# A minibinder for a putative glutaredoxin family protein

The target is a putative glutaredoxin family protein from Gammaproteobacteria.

Target sequence: MIRIYGIASCDTCRKARQWLTSAGIEHAWIDLRTDGITRERLEQWREVLGDAALINKRSKTWRDFDTKQRQATEADPLPVLVDHPTLIKRPILETPTTTLAGFSAARYEAALAGAD

Starting binder: SYHGGYEARKIARQLRAAFNVLRTMRRRIRQLRRRGEHHKARAAARLYRRLYRRVMRRYRNYLAQ

Folding the sequences together gives this model.
Amino acid sequence: MIRIYGIASCDTCRKARQWLTSAGIEHAWIDLRTDGITRERLEQWREVLGDAALINKRSKTWRDFDTKQRQATEADPLPVLVDHPTLIKRPILETPTTTLAGFSAARYEAALAGAD
Amino acid sequence: SYHGGYEARKIARQLRAAFNVLRTMRRRIRQLRRRGEHHKARAAARLYRRLYRRVMRRYRNYLAQ
């Protein structure tokens, strides 16, 4: 099953969902705020993407964090990301074969073809 | 070899997933055509052909092992 995770108000998430729908790609939408996210799922994403790719440092939440909070998040991100979904890099596309952060039509096409 | 066996089974699973994507896309394209959404159907068909070529290239490489 193909899943896309994100925040409903995020423009990049809307673009990714629209691309998938217009392409005729069956997928599930999971809203990180309203549906939540488990530590186990975040750990799986961390293993594929790495910590740096998982943290959205362009979010208002990150900009509002003080130095102590930012350092704590970089040292151990998963508890913070569970509590603050807007800090999660988005959209996240899960396919049977890979996980992608952010939206790129070219990267989505490669993933859907079973590549890499 | 056992390395070839494991990798071959992994690639086979990936190809099955990719073929399932292509199948559902064909169903969706047919739905769009039945609903008269011809611009959307043509756009989806162009993407389908690109994905089909990529999947078939991978499949041929897999069979050549």

All structures and binding outcomes described here come from computation rather than measurement.

## Variant 1

As long as serine in place of Val55 is included, the binder is predicted to underperform the starting sequence, which remains the working design. Val55, on the binder's second helix, rests against target Ala113. With serine, no reliable binding arrangement emerges. A small polar side chain is probably a poor partner for the alanine methyl group.

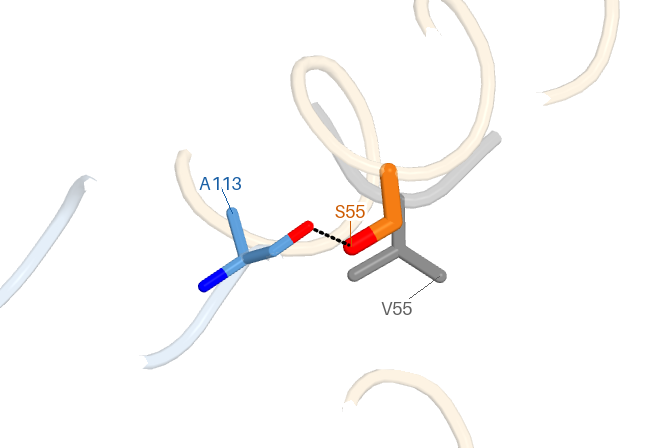
Serine (orange) in place of binder Val55 (gray), with target Ala113 (blue). Only one of the repeated predictions is pictured each time, with dashes for its possible hydrogen bonds; the discussion ignores those that don't recur across predictions.

## Variant 2

Serine in place of Gly4, leucine in place of Ala17 and tyrosine in place of Val55 are together expected to strengthen the complex greatly. This variant becomes the working design.

On the binder's first helix, Ala17 reaches only target Pro96, whereas Leu17 also meets the strand residues Ile2 and Thr95. Ser4 makes no lasting contact, and Tyr55 only grazes target Ala113. Binder Val21, Thr24 and Met25 gain contacts along target residues 23 to 25, while Ala18, Leu47 and Arg58 lose contacts. Leucine's larger nonpolar surface is a plausible source of the gain, but no variant isolates it.

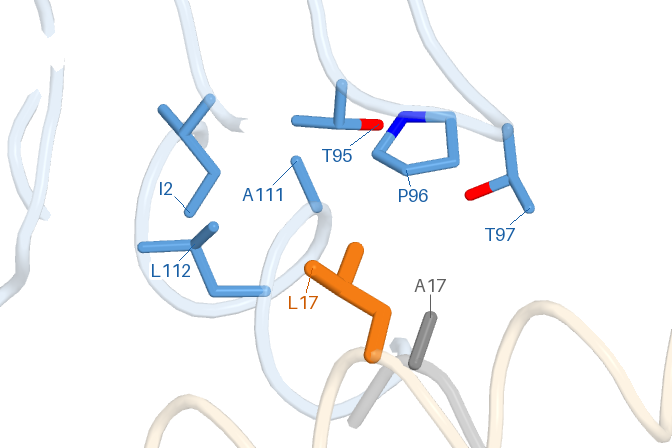
Leucine in place of binder Ala17, with target Ile2, Thr95 and Pro96.

## Variant 3

Relative to the working design, lysine in place of Ala18, glutamine in place of Tyr55 and tyrosine in place of Arg58 are predicted to disfavor complex formation strongly. The original residues all lightly touch the target stretch from Leu112 to Gly114, and the variant cannot be placed with confidence. This uncharged patch may tolerate added charge or bulk poorly, though the individual effects are unresolved.

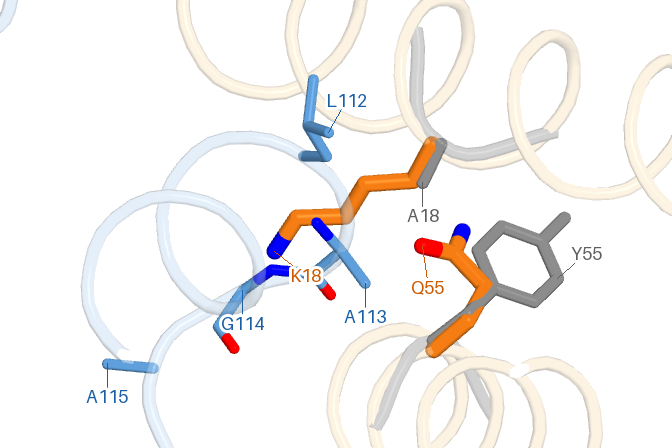
Lysine in place of binder Ala18 and glutamine in place of Tyr55, overlaid on the earlier pose beside target Leu112 to Ala115.

## Variant 4

With asparagine in place of Arg50, serine in place of Arg54 and methionine in place of Arg58, the modelled interface becomes far weaker. Binder Arg50 and Arg54 both form salt bridges with target Glu109, Arg54 also lies against Ala113 and Asp116, and Arg58 brushes Gly114. The variant has no dependable pose, plausibly because the second helix loses positive charge opposite acidic target residues.

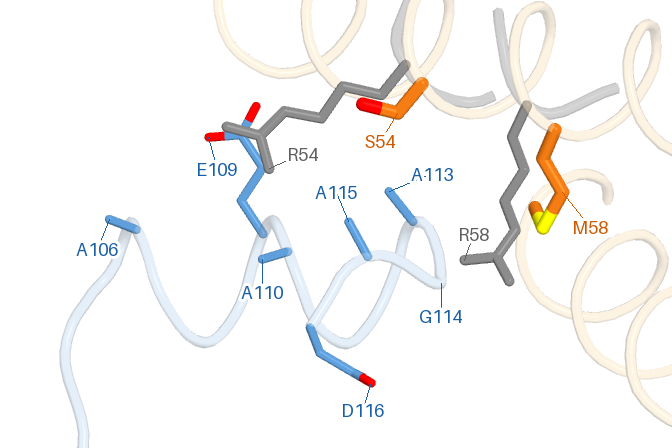
Serine in place of binder Arg54 and methionine in place of Arg58, with target Glu109, Ala113, Gly114 and Asp116.

## Variant 5

Introducing tyrosine in place of Met25, glycine in place of Arg50 and arginine in place of Leu51 sharply decreases predicted affinity. In the working design, Met25 covers target Ala23 and Ile25, Arg50 pairs with Glu109, and Leu51 sits against Glu109 and Ala113. No convincing complex emerges for the variant. Crowding by tyrosine, a lost salt bridge, a helix loosened by glycine and a partly buried arginine could each contribute.

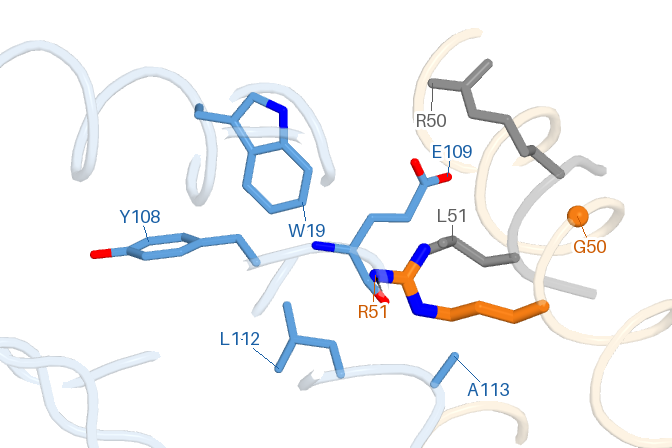
Arginine in place of binder Leu51 and glycine in place of Arg50, with target Trp19, Glu109, Leu112 and Ala113.

## Variant 6

As long as it carries tyrosine in place of Ser4, lysine in place of Ala43 and isoleucine in place of Leu51, the binder is expected to track the working design closely. The mutations are not kept.

Binder positions 4 and 43 have no stable target contact before or after. Ile51 retains target Ala113 but releases Glu109, which also loses its salt bridge to binder Arg54. Added packing by binder Arg50 and a hydrogen bond from Arg58 to the target Gly114 backbone may compensate.

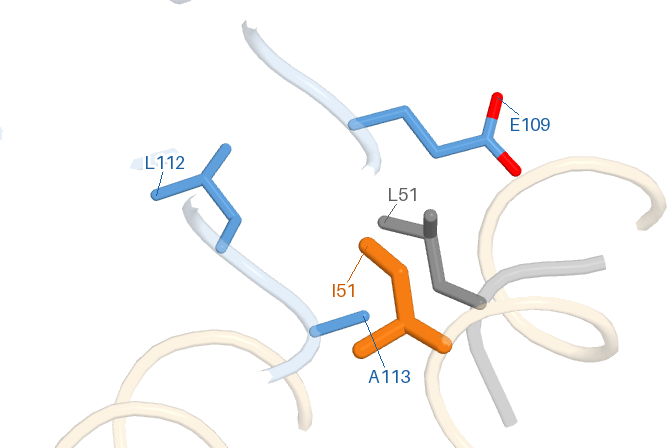
Isoleucine in place of binder Leu51, with target Glu109, Leu112 and Ala113.

## Variant 7

Lysine in place of Gln14, combined with isoleucine in place of Leu51, is expected to weaken the complex. Lys14, on the first helix, keeps glutamine's contact with target Thr97 and adds Gly114. However, binder Leu17 slips off target Pro96, Ile51 again releases Glu109, and the Arg54 salt bridge disappears. Since Ile51 is tolerated in variant 6, suspicion falls on the lysine.

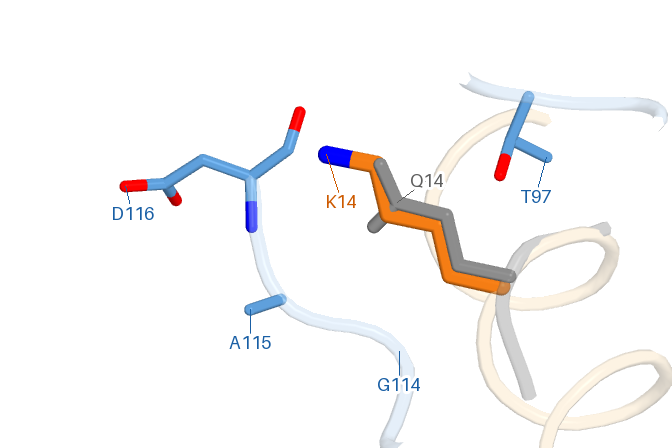
Lysine in place of binder Gln14, with target Thr97 and Gly114.

## Variant 8

Relative to the working design, lysine in place of Gln14 alone seems, in the model, to disfavor complex formation. Lys14 touches target Thr97 and Gly114 and even forms a salt bridge with Asp116. Although some packing is gained elsewhere, binder Thr24 loses its hydrogen bond to target Gly24, Leu51 leaves Ala113, and Arg54 no longer pairs with Glu109. The new ion pair apparently fails to repay these losses.

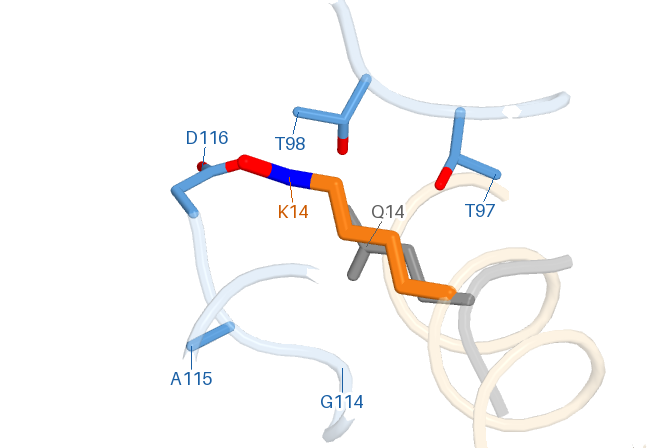
Lysine in place of binder Gln14, with target Thr97, Gly114 and Asp116.

## Variant 9

With valine in place of Arg13 and alanine in place of Arg58, the predicted interface becomes stronger, and both mutations enter the working design.

Binder Arg13 only skims target Pro96 and Thr97, whereas the compact valine settles against Thr97. Ala58 gives up arginine's faint contact with target Gly114. Meanwhile, binder Gln14 shifts from simple packing to hydrogen bonding with target Thr97 and the backbone of Ala111 and Leu112. This network may explain the gain, although neither mutation can be credited separately.

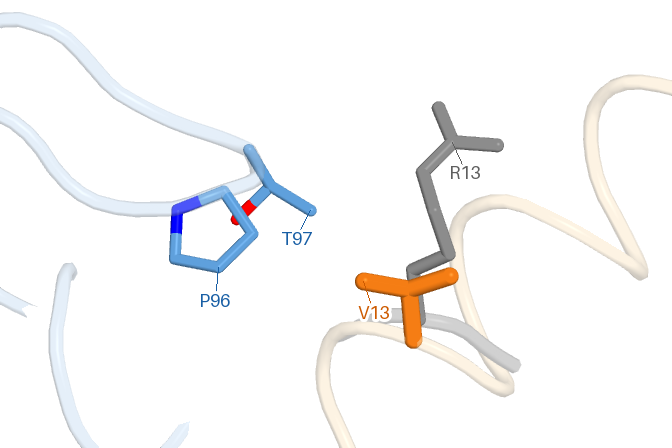
Valine in place of binder Arg13, with target Pro96 and Thr97.

## Variant 10

Introducing asparagine in place of Leu17, tyrosine in place of Leu47 and tryptophan in place of Arg54 greatly decreases computed affinity, and the binder docks differently.

Asn17 keeps only a trace of contact with target Pro96, abandoning Ile2 and Thr95. Binder position 47 moves from target Trp19 and Glu109 to Ile2 and Leu112. Position 54 leaves its partners between target Glu109 and Gly114 for Thr97. Removing a nonpolar anchor while adding bulky rings probably undermines the original fit.

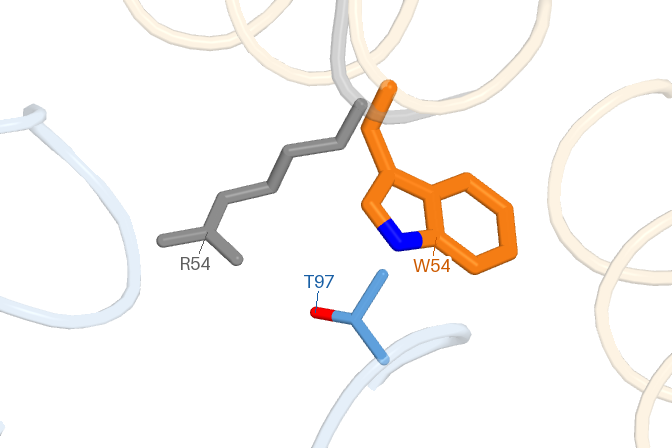
Tryptophan in place of binder Arg54 beside target Thr97, with the earlier binder overlaid on the new pose.

## Variant 11

As long as lysine in place of Arg28 is included, the binder is predicted to outbind the working design, and the mutation is carried forward. Both side chains reach from the first helix to target Ala23 and Gly24, where a target helix ends, and both are positively charged. The contacts do not explain the improvement.

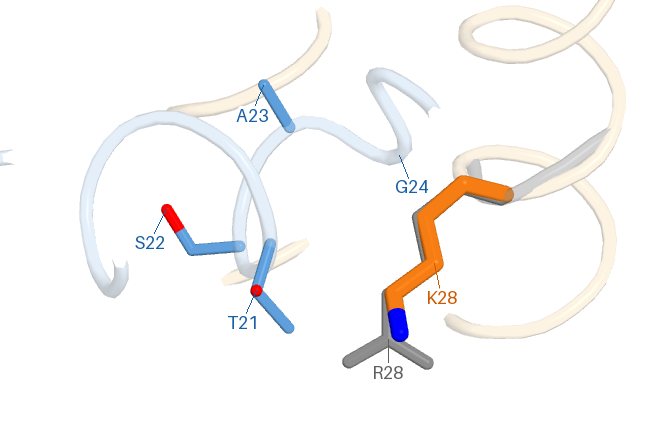
Lysine in place of binder Arg28, with target Thr21 to Gly24.

## Variant 12

Phenylalanine in place of His3, arginine in place of Lys10 and lysine in place of Gln14 are together expected to weaken the complex. Binder position 3 has no steady partner either way, and Arg10 holds target Thr97 more loosely than lysine does. Lys14 still touches Thr97 but forfeits all of glutamine's hydrogen bonds. As variant 8 also suggests, a charged amine seems a poor substitute for the neutral amide.

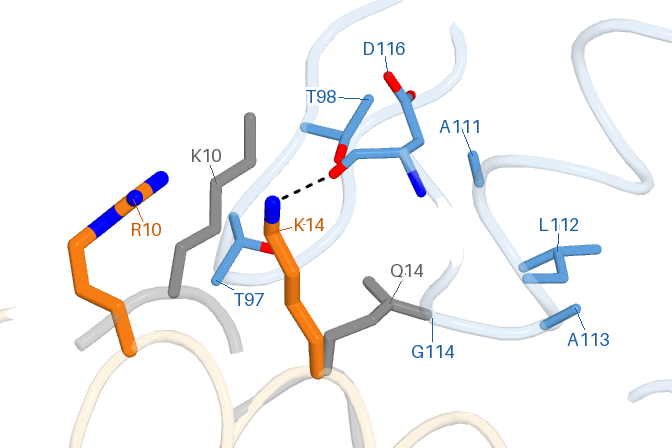
Lysine in place of binder Gln14 and arginine in place of Lys10, with target Thr97, Ala111 and Leu112.

## Variant 13

Relative to the working design, glutamate in place of Ala58 seems to leave modelled complex formation unaffected, and it is not adopted. Alanine has no persistent target contact, and glutamate only brushes target Ala113 and Gly114, while binder Val13 loses contact with Pro96. Position 58 appears peripheral enough to accept a negative charge.

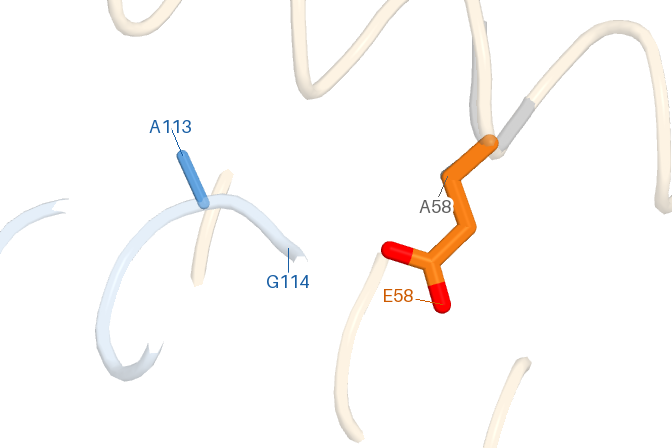
Glutamate in place of binder Ala58, with target Ala113 and Gly114.

## Variant 14

With lysine in place of Leu32, the computed interface becomes weaker. Either residue makes only glancing contact with target Ser22. Along the same binder helix, however, Val13 loses target Pro96, Thr24 loses its hydrogen bond to Gly24, and Lys28 loses Ala23. Leucine may therefore act indirectly, by helping to seat the first helix.

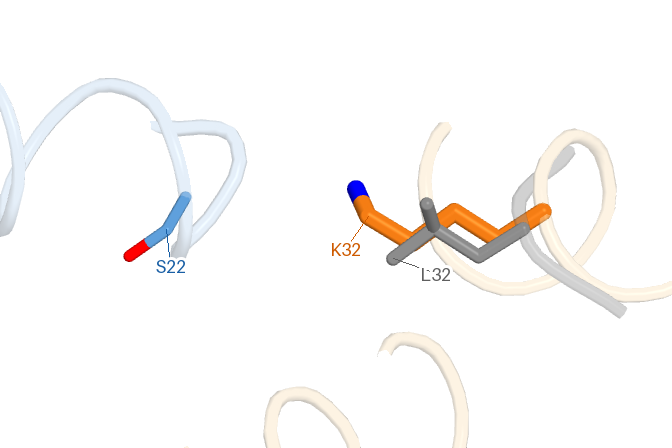
Lysine in place of binder Leu32, with target Ser22.

## Variant 15

Introducing glutamine in place of Thr24 and isoleucine in place of Leu51 leaves predicted affinity about the same, and neither is retained. Threonine hydrogen bonds to the target Gly24 backbone, whereas the longer glutamine bonds to the backbone and side chain of Glu26. Ile51 keeps only target Ala113, and binder Gln14 loses its bond to Leu112. The gains and losses may roughly cancel.

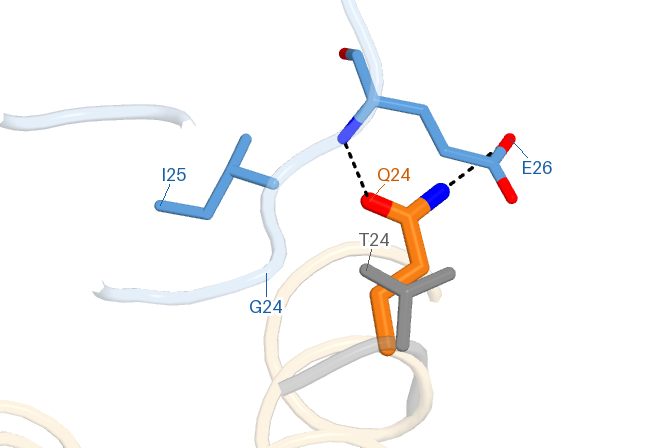
Glutamine in place of binder Thr24, with target Gly24, Ile25 and Glu26.

## Variant 16

As long as histidine in place of Lys10 and tyrosine in place of Gln14 are included, the binder is predicted to fall far short of the working design. Both original residues engage target Thr97, and the variant finds no trustworthy placement. Tyrosine's ring probably cannot reproduce glutamine's hydrogen bonds, though histidine may share the responsibility.

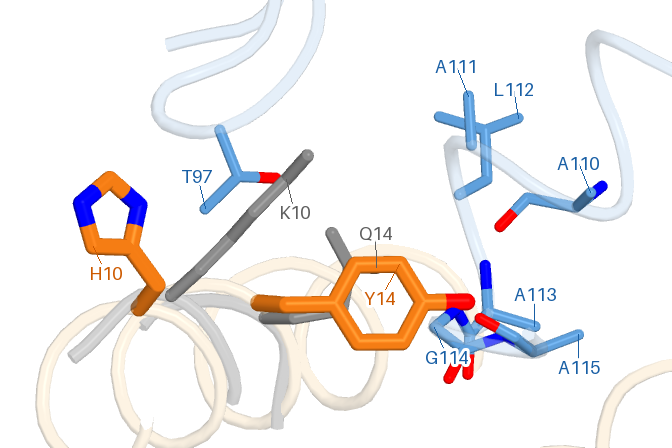
Tyrosine in place of binder Gln14 and histidine in place of Lys10, overlaid on the earlier pose near target Thr97 and Ala110 to Ala115.

## The resulting design

The best design is variant 11, predicted to bind far better than the start and with a confidently modelled interface. Its accumulated mutations give it Ser4, Val13, Leu17, Lys28, Tyr55 and Ala58.

Final sequence: SYHSGYEARKIAVQLRLAFNVLRTMRRKIRQLRRRGEHHKARAAARLYRRLYRRYMRAYRNYLAQ

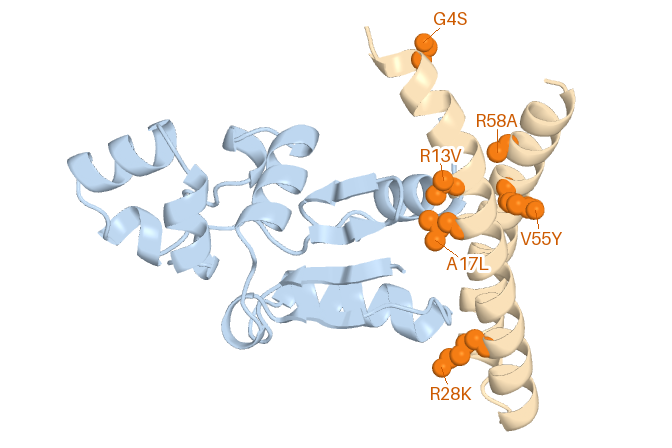
The final complex, with the target pale blue, the binder pale orange and side chains that differ from the start as orange spheres.

## What the target asks of a binder

On the binder's first helix, the predictions favor nonpolar side chains at positions 13 and 17, facing target Ile2 and Thr95 to Thr97, and at 21 and 25, facing Ile25. They favor glutamine at 14 for its hydrogen bonds, and lysine over arginine at 28. Position 24 accepts either threonine or glutamine as a hydrogen-bonding partner.

On the second helix, the favored design sets Leu47 against target Trp19, an aliphatic residue at 51 against Ala113, and arginines at 50 and 54 near Glu109. Binder positions 4, 43 and 58 appear permissive.

The predictions argue against lysine at binder position 14 or 32 and serine at 55. On the less direct evidence of combined mutations, they also discourage an aromatic ring at 14, removal of the arginines facing target Glu109, and polar or charged residues at 17, 18 and 51.